The starting design is a 64-residue minibinder directed at the UPF0102 protein HND53_12815 from Pseudomonadota, whose sequence here may represent a single domain. All structures and effects on binding described below come from computational prediction, and none is measured.

Target sequence: MKAKSSGKQAEDIAKNYLVERAIKIVSRNFHSRFGEIDIIGIDNDILIFFEIRYRKNEHFLSAVETVDQHKCKKIVITSEVYLNKHKKYQSYFCRYDVITISGALEQPVIEWIKNAFQA

Starting binder sequence: MSSSFFEGFSFEDVLELFRIFLENGLHRAKRIQLLSGSPAAKEFEKEFDEYINAFLEFLREFFE

In silico complex, binder last:
């Protein structure tokens, strides 16, 4: 089976959405033994760590629970691993954003939540 | 018995995280020093405070 999962398709949609809005994508699916970051991009001198959430049929209240505290901590830790490996970005401000994608993937509703959580 | 956040992490993993946080922290402090007196320095100082608080939270969770 070679069909992409809904999560992978949502990540592609988010990537295209961000590129259309002039975000330079510098990494996708960055893994560490402590966690994973879906997309890493640059907006001017800001390094942004993106978590992508897909909700096909979820009600509005489920969106409030899309990124729990545990997941946020893993993303923050993994971002520090990334910065440690990529010293050239050590001078950048860092930000943690969430992209929510909901509805049918053929016509998704996309929301960009800037500064969704902090270190 | 089990640490909720550190479940599945070896002690070596935790030491590696401490090393990473310390190394990145030194760079953040250096950046603030180099930008001293500029408007950007205040924003980096706030970021550094948040960074230090996150690191301390790590230590607390590990040693609970």
């Amino acid at each position: 089976m070679k069909a992409k999962s809904s999560g992978k398709q949502a990540e592609d949609i988010a990537k295209n959405y961000l590129v259309e809005r002039a975000i330079k994508i510098v990494s996708r699916n960055f893994h560490s033994r402590f966690g994973e970051i879906d997309i890493i991009g640059i907006d001017n001198d800001i390094l942004i760590f993106f978590e992508i959430r897909y909700r096909k049929n979820e009600h509005f209240l489920s969106a409030v629970e899309t990124v729990d505290q545990h997941k946020c901590k893993k993303i923050v830790i993994t971002s520090e691993v990334y910065l440690n490996k990529h010293k050239k970005y050590q001078s950048y401000f860092c930000r943690y954003d969430v992209i929510t994608i909901s509805g049918a993937l053929e016509q998704p509703v996309i929301e960009w939540i800037k500064n969704a959580f902090q270190a | 018995m089990s640490s909720s956040f550190f479940e599945g992490f070896s002690f070596e993993d935790v030491l590696e995280l401490f090393r990473i946080f310390l190394e990145n922290g030194l760079h953040r402090a250096k950046r603030i020093q180099l930008l001293s007196g500029s408007p950007a320095a205040k924003e980096f100082e706030k970021e550094f405070d948040e960074y230090i608080n996150a690191f301390l939270e790590f230590l607390r969770e590990f040693f609970e």

The binder meets the target through an N-terminal loop and two helices. From the loop, Phe5 rests against target Lys73, Lys74 and Ile77, and Phe9 against target Phe34. Helix 1 runs from the target loop carrying Arg33 and Phe34, along the target helix bearing Ile77, Glu80, Val81 and Asn84, to the segment from Gln90 to Tyr92. Helix 2 reaches target Phe93, Glu80, Ala119, Ile77 and Lys73. Each mutant is built from and compared with the reference, the best design up to that point, which is initially the starting design.

## Mutant 1: H27N

With H27N, the predicted grip on the target neither tightens nor loosens. Binder His27, in helix 1, lies against target Gln90, and the smaller asparagine does the same. The imidazole ring therefore seems to offer little here that an amide cannot. The substitution is not carried forward.

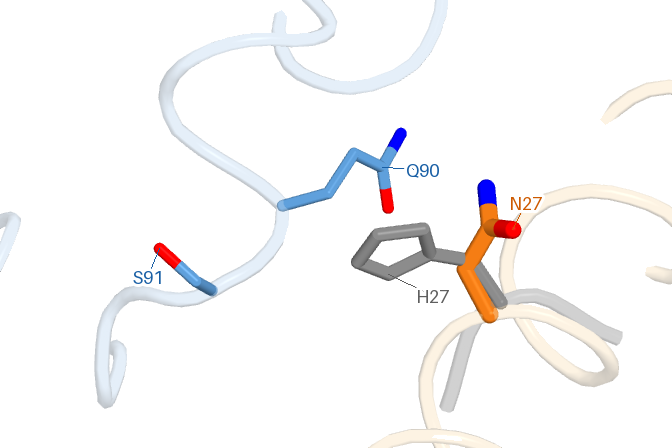
H27N beside target Gln90 and Ser91, with the old side chain in gray, the new one in orange and target residues in blue. Dashes in these pictures mark polar contacts in a single prediction; the text counts only contacts that most of the models share.

## Mutant 2: E43V

Engagement of the E43V mutant with the target likely remains steady. Binder Glu43, in helix 2, only grazes target Phe93, whereas valine makes a proper nonpolar contact with it. Farther along the helix, binder Ala54 loses contact with target Ala119, which may offset any gain. The reference keeps Glu43.

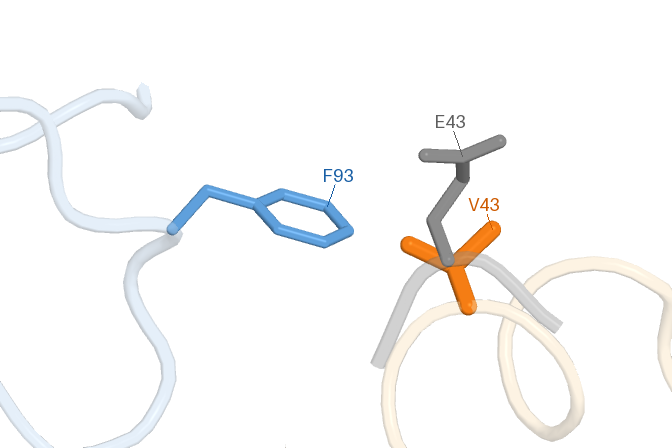
E43V and target Phe93.

## Mutant 3: F44E

For F44E, the affinity prediction points down. Binder Phe44, in helix 2, sets its ring against Phe93 on a target strand. Glutamate still reaches that residue, but it puts a carboxylate where two aromatic side chains met, probably giving poorer nonpolar burial and a cost for shedding water. Phe44 is retained.

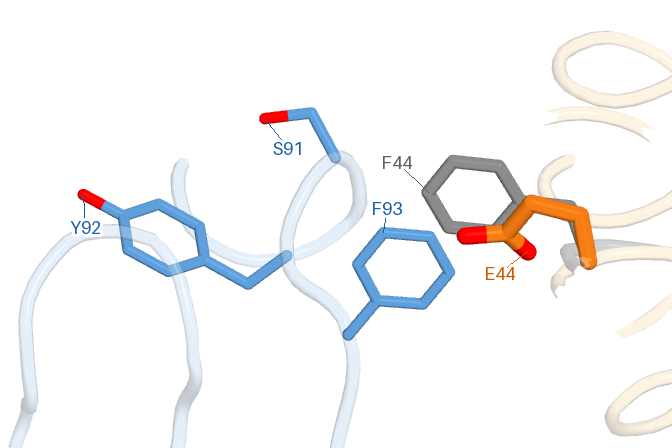
F44E with target Ser91, Tyr92 and Phe93.

## Mutant 4: N24S

Modelling suggests that, upon N24S, the binder loses much of its affinity for the target. Binder Asn24, in helix 1, hydrogen-bonds to the backbone of target Glu80 and to the side chains of Glu80, Asn84 and Gln90. With serine, no bound arrangement is predicted reliably, so there are no new contacts to compare. The shorter side chain plausibly cannot span this network, and in this background the remaining contacts appear unable to compensate. The substitution is set aside.

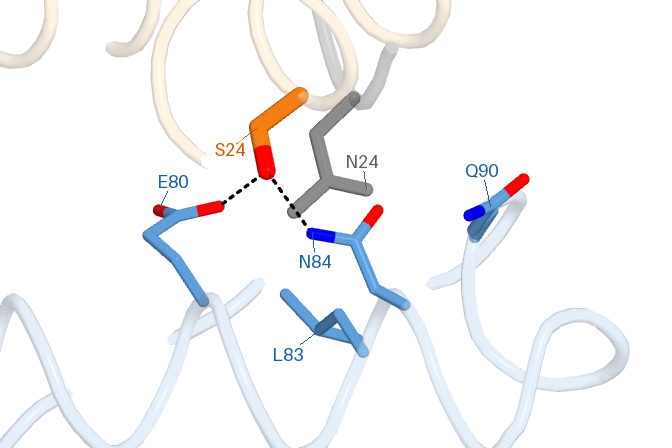
N24S among target Glu80, Leu83, Asn84 and Gln90.

## Mutant 5: L17D

L17D is predicted to weaken binding severely. Binder Leu17, in helix 1, sits against the hydrophobic side chains of target Phe34 and Ile77. The aspartate mutant cannot be placed on the target with confidence. A short, charged side chain would both remove the nonpolar contact and be costly to bury on this patch, which likely accounts for the loss. Leu17 stays.

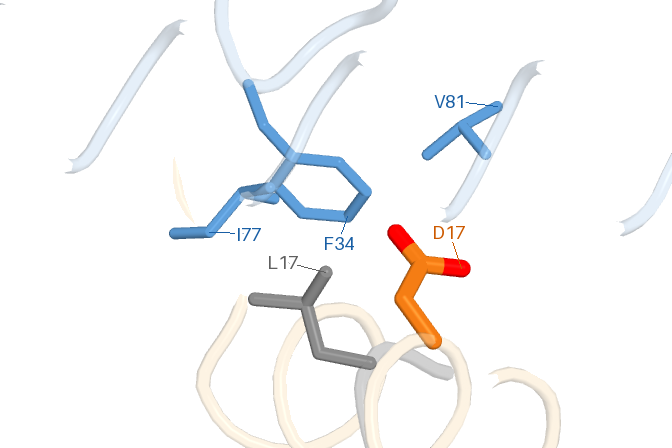
L17D laid onto the reference pose, with target Phe34, Ile77 and Val81.

## Mutant 6: E23D+R31Y

The modelled grip of the E23D+R31Y mutant loosens. Both positions are in helix 1. Binder Asp23 keeps the hydrogen bond that Glu23 makes to target Asn84 and adds a salt bridge to target Lys87. Binder Tyr31 preserves the contact of Arg31 with target Ser91, but not its hydrogen bonds to the backbone of Gln90 and Tyr92. Arginine is well suited to donating to backbone carbonyls, so this loss is the more obvious explanation, although neither substitution is tested alone. Neither is kept.

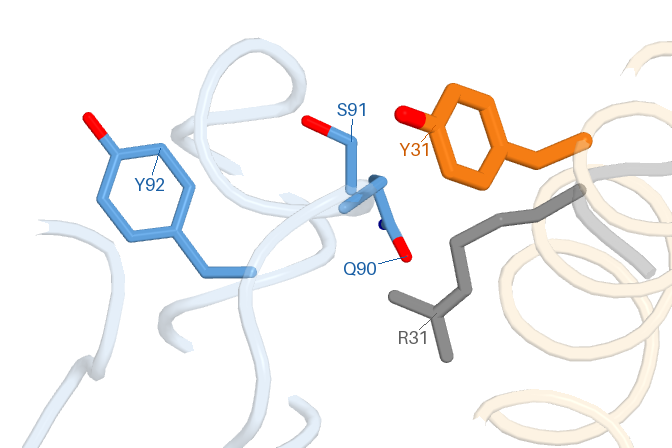
R31Y with target Gln90, Ser91 and Tyr92.

## Mutant 7: F21R

With F21R, engagement with the target likely holds steady. Binder Phe21, in helix 1, lies against target Glu80, and arginine takes over that contact without forming the salt bridge its charge might suggest. Binder Tyr51 gains a hydrogen bond to Glu80, while binder Ala54 parts from target Ala119. The long arginine side chain seems an adequate stand-in for the ring, but the reference is unchanged.

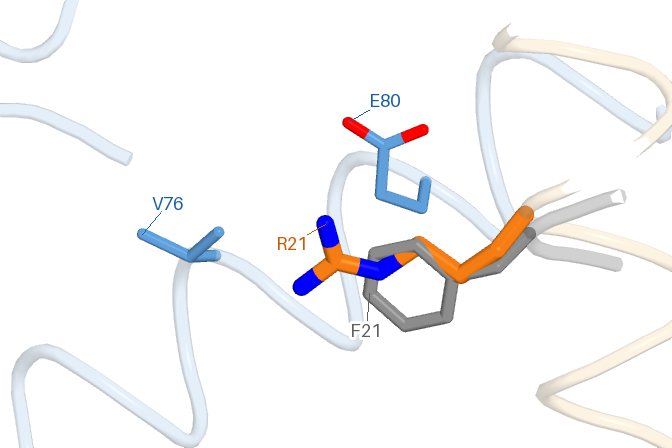
F21R near target Val76 and Glu80.

## Mutant 8: E50F

The affinity prediction for E50F is flat. Binder Glu50, in helix 2, brushes Gln118 and Ala119 at the target's C-terminal end, and phenylalanine settles against Gln118. A ring laid on a polar terminal residue probably buries too little nonpolar surface to matter. The substitution is not adopted.

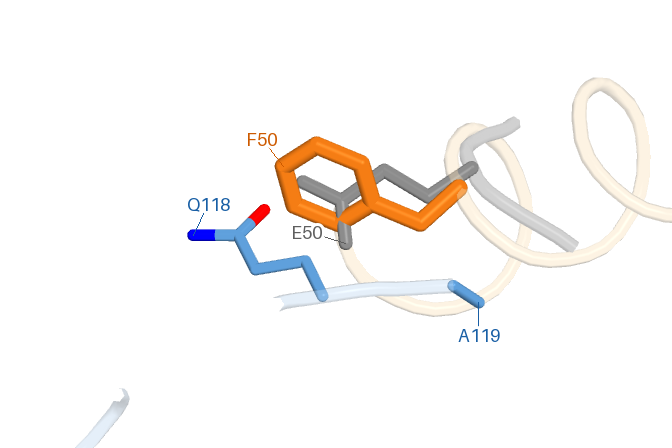
E50F beside target Gln118 and Ala119.

## Mutant 9: F44Q+Y51Q

Modelling indicates that the binder loses affinity upon F44Q+Y51Q, which removes two aromatic rings from helix 2. Where binder Phe44 lies firmly against target Phe93, glutamine only skims Ser91, Tyr92 and Phe93. Binder Gln51 maintains the contact of Tyr51 with target Glu80 and adds hydrogen bonds to Glu80 and target Tyr96, yet the pair still falls short. Together with F44E, this suggests that polar side chains suit position 44 poorly, though a cost from Y51Q cannot be excluded. Both aromatic residues remain.

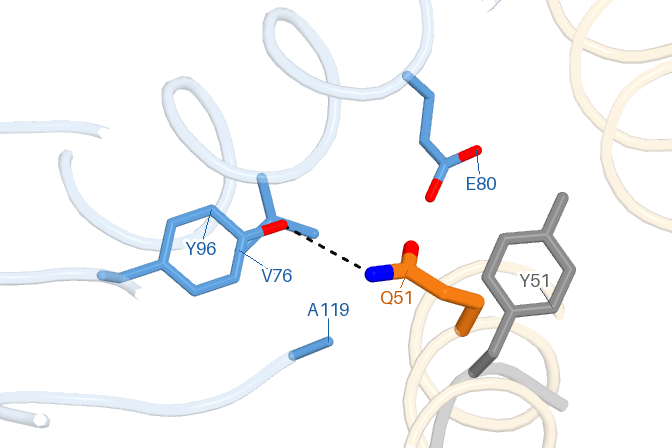
Y51Q with target Val76, Glu80, Tyr96 and Ala119.

## Mutant 10: A40R

A40R has essentially no predicted effect on binding. Neither alanine nor the much longer arginine makes a lasting target contact from this position in helix 2, so the added charge has no partner across the interface. Binder Asn24 no longer lies as closely against target Asn84, with no evident consequence. The reference keeps Ala40.

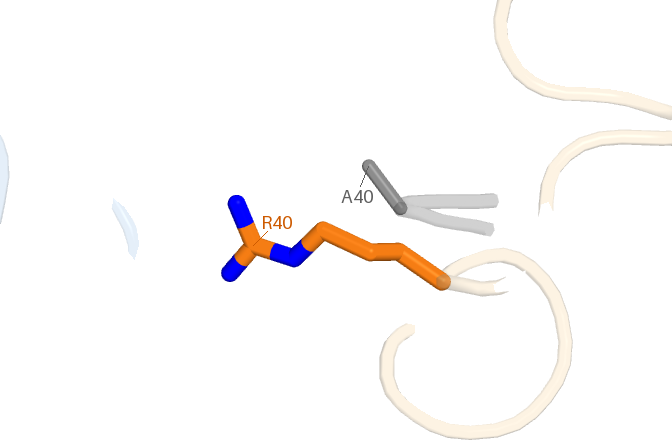
A40R, with no target residue close enough to be drawn.

## Mutant 11: E43Y

The computed grip of the E43Y mutant is neither tighter nor looser. Binder Glu43 is at the fringe of target Phe93, but tyrosine does not stack with that ring or find any other consistent partner. Binder Ala54 again loses target Ala119. Since glutamate, valine and tyrosine fare alike, position 43 appears peripheral, and it is left as it is.

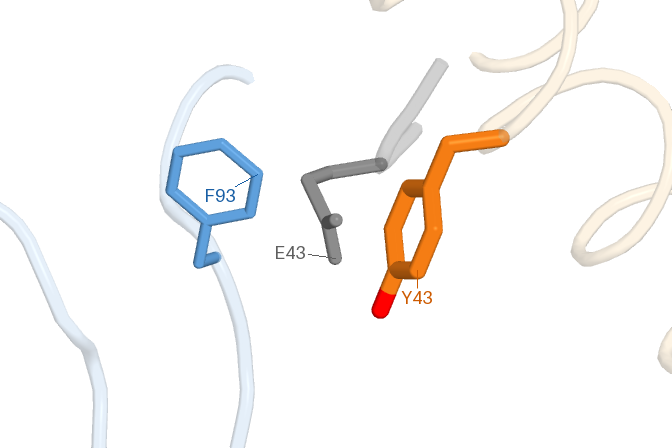
E43Y and target Phe93.

## Mutant 12: H27W

Engagement of the H27W mutant with the target likely intensifies. Like histidine, binder Trp27 lies against target Gln90. Meanwhile binder Asn24 gives up its hydrogen bond to Gln90, and binder Arg31 its contact with target Ser91, so the contacts alone do not explain the gain. One possibility is that the broad indole covers more of the target surface than either histidine or asparagine. H27W is carried forward, and this mutant becomes the reference.

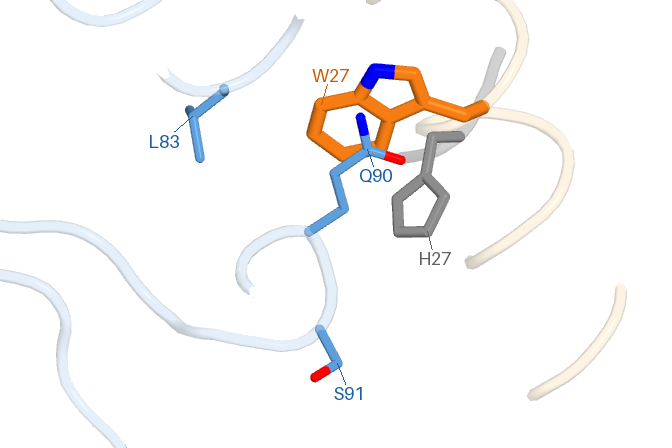
H27W with target Leu83, Gln90 and Ser91.

## Mutant 13: F9M+N24S

For F9M+N24S, predicted affinity stays level with the new reference. In the binder's loop, Met9 preserves the contact of Phe9 with target Phe34. Binder Ser24 hydrogen-bonds to target Glu80 and Asn84, though it lacks the bond that Asn24 makes to the Glu80 backbone. Other binder residues adjust: Phe5 reaches target His70, Ile20 shifts from Asn84 to Phe34, and Glu23 trades its hydrogen bond with Asn84 for a simple contact.

The contrast with mutant 4 shows that the effect of N24S depends on context. Trp27 may now steady this end of helix 1, where Asn24 has already let go of Gln90, although Met9 could also contribute. The reference remains H27W.

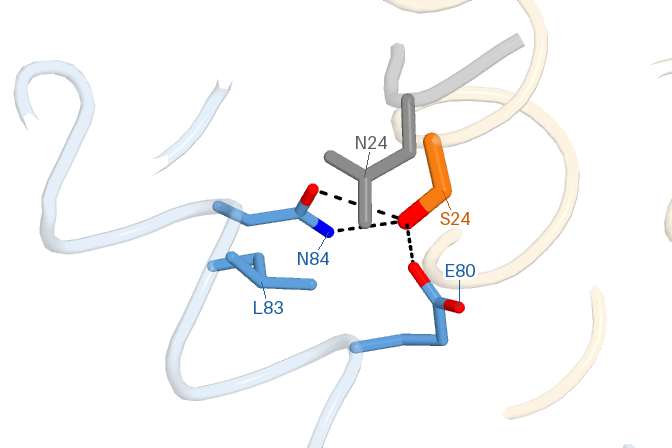
N24S in mutant 13, with target Glu80, Leu83 and Asn84.

## Mutant 14: D13L+N24S

Modelling suggests that, upon D13L+N24S, the binder gains affinity for the target. Binder Asp13, in helix 1, touches target Arg33 and Phe34 and forms a salt bridge with Arg33. Leucine keeps both contacts, and the salt bridge passes to the neighbouring binder Glu12. Binder Ser24 again hydrogen-bonds to target Glu80 and Asn84. Binder Phe5 leaves target Ile77 for His70, with which it gains a backbone hydrogen bond, while binder Ile20 loses its side-chain contact with Asn84 and Glu23 its hydrogen bond to that residue.

Leucine plausibly suits the Phe34 ring and the aliphatic stem of Arg33 better than aspartate does, and the charge pairing survives. Comparison with mutant 13 hints that D13L drives the gain, but it is never tested alone. Both substitutions join H27W in the new reference.

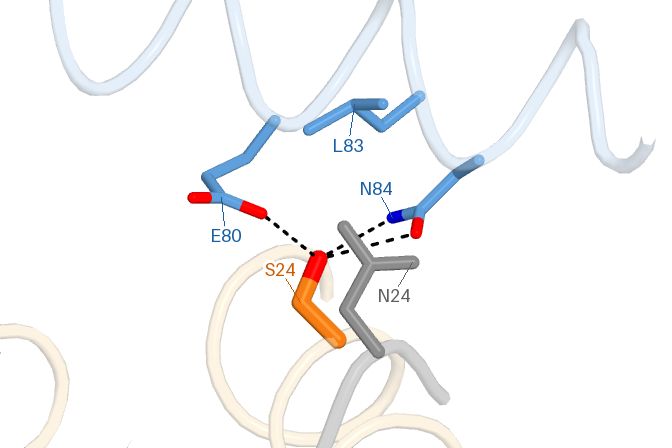
N24S in mutant 14, with target Glu80, Leu83 and Asn84.

## Mutant 15: M1G+F44H

M1G+F44H is predicted to weaken binding greatly. In the reference, binder Met1 in the loop has no persistent target contact, whereas binder Phe44 rests against both Tyr92 and Phe93 of the target. The mutant yields no dependable model of the complex. F44H is the likelier cause, since a smaller, more polar ring should fit this aromatic patch less well, but M1G is not ruled out. Neither is carried forward.

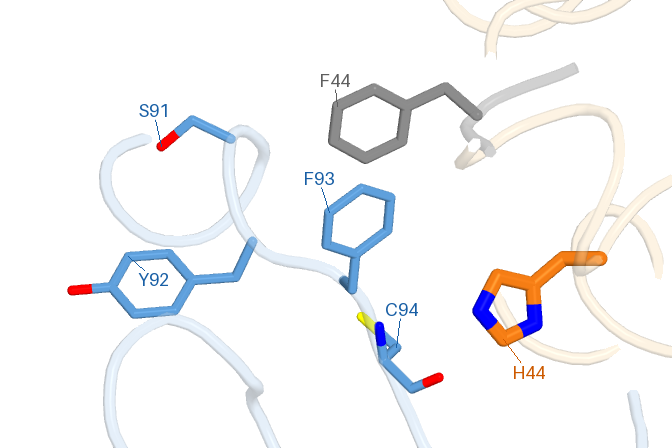
F44H from mutant 15 laid onto the reference pose, with target Ser91, Tyr92, Phe93 and Cys94.

## Mutant 16: L13E+F44H

The predicted grip of the L13E+F44H mutant loosens sharply. The substitutions put a charge where binder Leu13 meets target Arg33 and Phe34, and a polar ring where binder Phe44 meets target Tyr92 and Phe93. The binder's position on the target is again uncertain. Its shared F44H makes this mutant resemble the preceding one, and the result says little about Glu13 by itself. The reference stands.

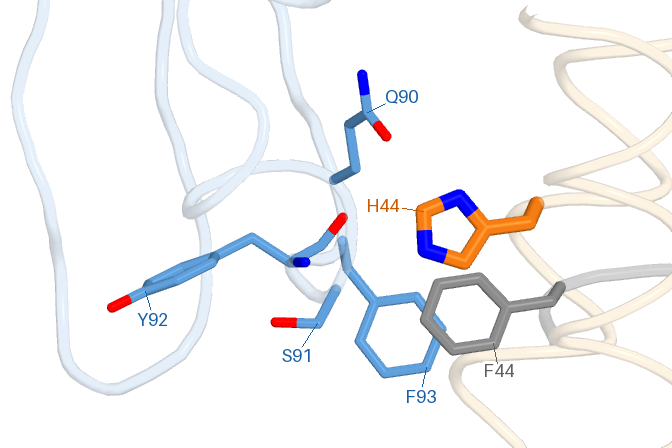
F44H from mutant 16 laid onto the reference pose, with target Gln90, Ser91, Tyr92 and Phe93.

## Mutant 17: L13D+E47M

With L13D+E47M, engagement with the target likely fades to a large degree, and no trustworthy bound structure emerges. L13D returns the original aspartate to the site beside target Arg33 and Phe34. In helix 2, binder Glu47 hydrogen-bonds to the backbone of target Cys94, a role for which methionine is poorly equipped. Because Asp13 is compatible with a bound pose in earlier designs, losing the Glu47 bond may be the larger problem, though the two effects are not separated. Both substitutions are dropped.

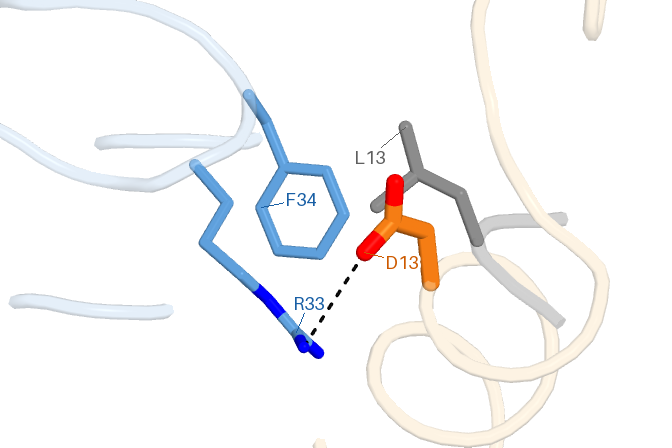
L13D with target Arg33 and Phe34.

## Mutant 18: W27Y+E47Q

The affinity prediction for W27Y+E47Q falls steeply. In the current reference, binder Trp27 lies against target Leu83 and Gln90 and hydrogen-bonds to Asn84, while binder Glu47 holds the backbone of target Cys94. The mutant has no well-defined placement on the target. Tyrosine may fail to reproduce the indole's footprint and hydrogen bond, and neutral glutamine is a weaker acceptor than a carboxylate. Either or both could be responsible, and neither is kept.

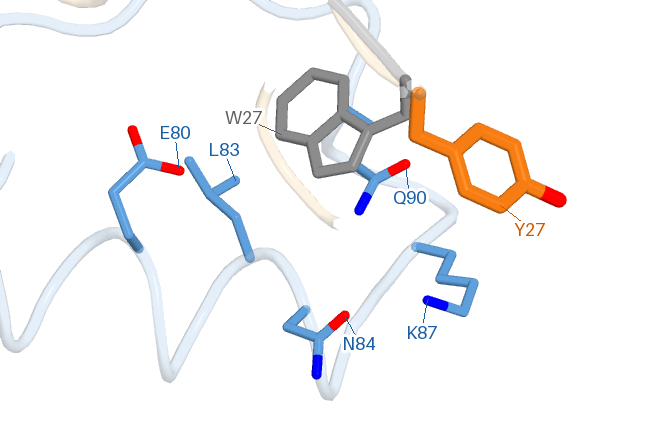
W27Y with target Glu80, Leu83, Asn84, Lys87 and Gln90.

## The final design and what the target favors

The best design overall is mutant 14, which differs from the start by D13L+N24S+H27W. Its interface is modelled with confidence, and its predicted binding is far better than that of the starting design.

Final binder sequence: MSSSFFEGFSFELVLELFRIFLESGLWRAKRIQLLSGSPAAKEFEKEFDEYINAFLEFLREFFE

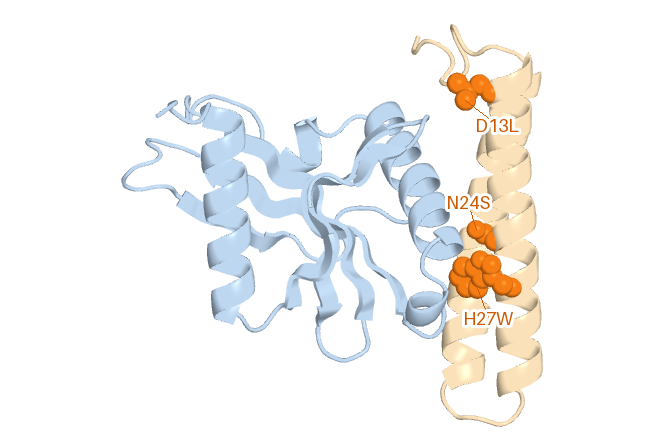
The whole final complex, with the target in pale blue, the binder in pale orange and the side chains that differ from the start as orange spheres.

The predictions favor hydrophobic side chains over target Phe34, Ile77 and Val81, supplied by binder Leu13, Leu17 and Ile20, with Phe9 alongside. They also favor phenylalanine at binder position 44, against target Tyr92 and Phe93, and tryptophan at position 27, against target Leu83 and Gln90. H27W is the only substitution predicted to improve binding when tested alone.

Around these contacts, the favored design offers matched polar partners. Binder Ser24 bonds to target Glu80 and Asn84, and binder Arg31 and Glu47 bond to the backbone of target Gln90 and Cys94, respectively. Salt bridges join binder Glu12 to target Arg33, binder Arg28 to target Glu80, and binder Glu57 and Glu61 to target Lys73, although their individual worth is untested.

The predictions argue against a charge at binder position 17, polar replacements for Phe44, and serine at position 24 in the otherwise unchanged starting design. They also caution against replacing Arg31 or Glu47, on evidence that comes only from paired substitutions. Binder positions 21, 40, 43 and 50 tolerate the changes tried, but none of those changes brings a predicted gain.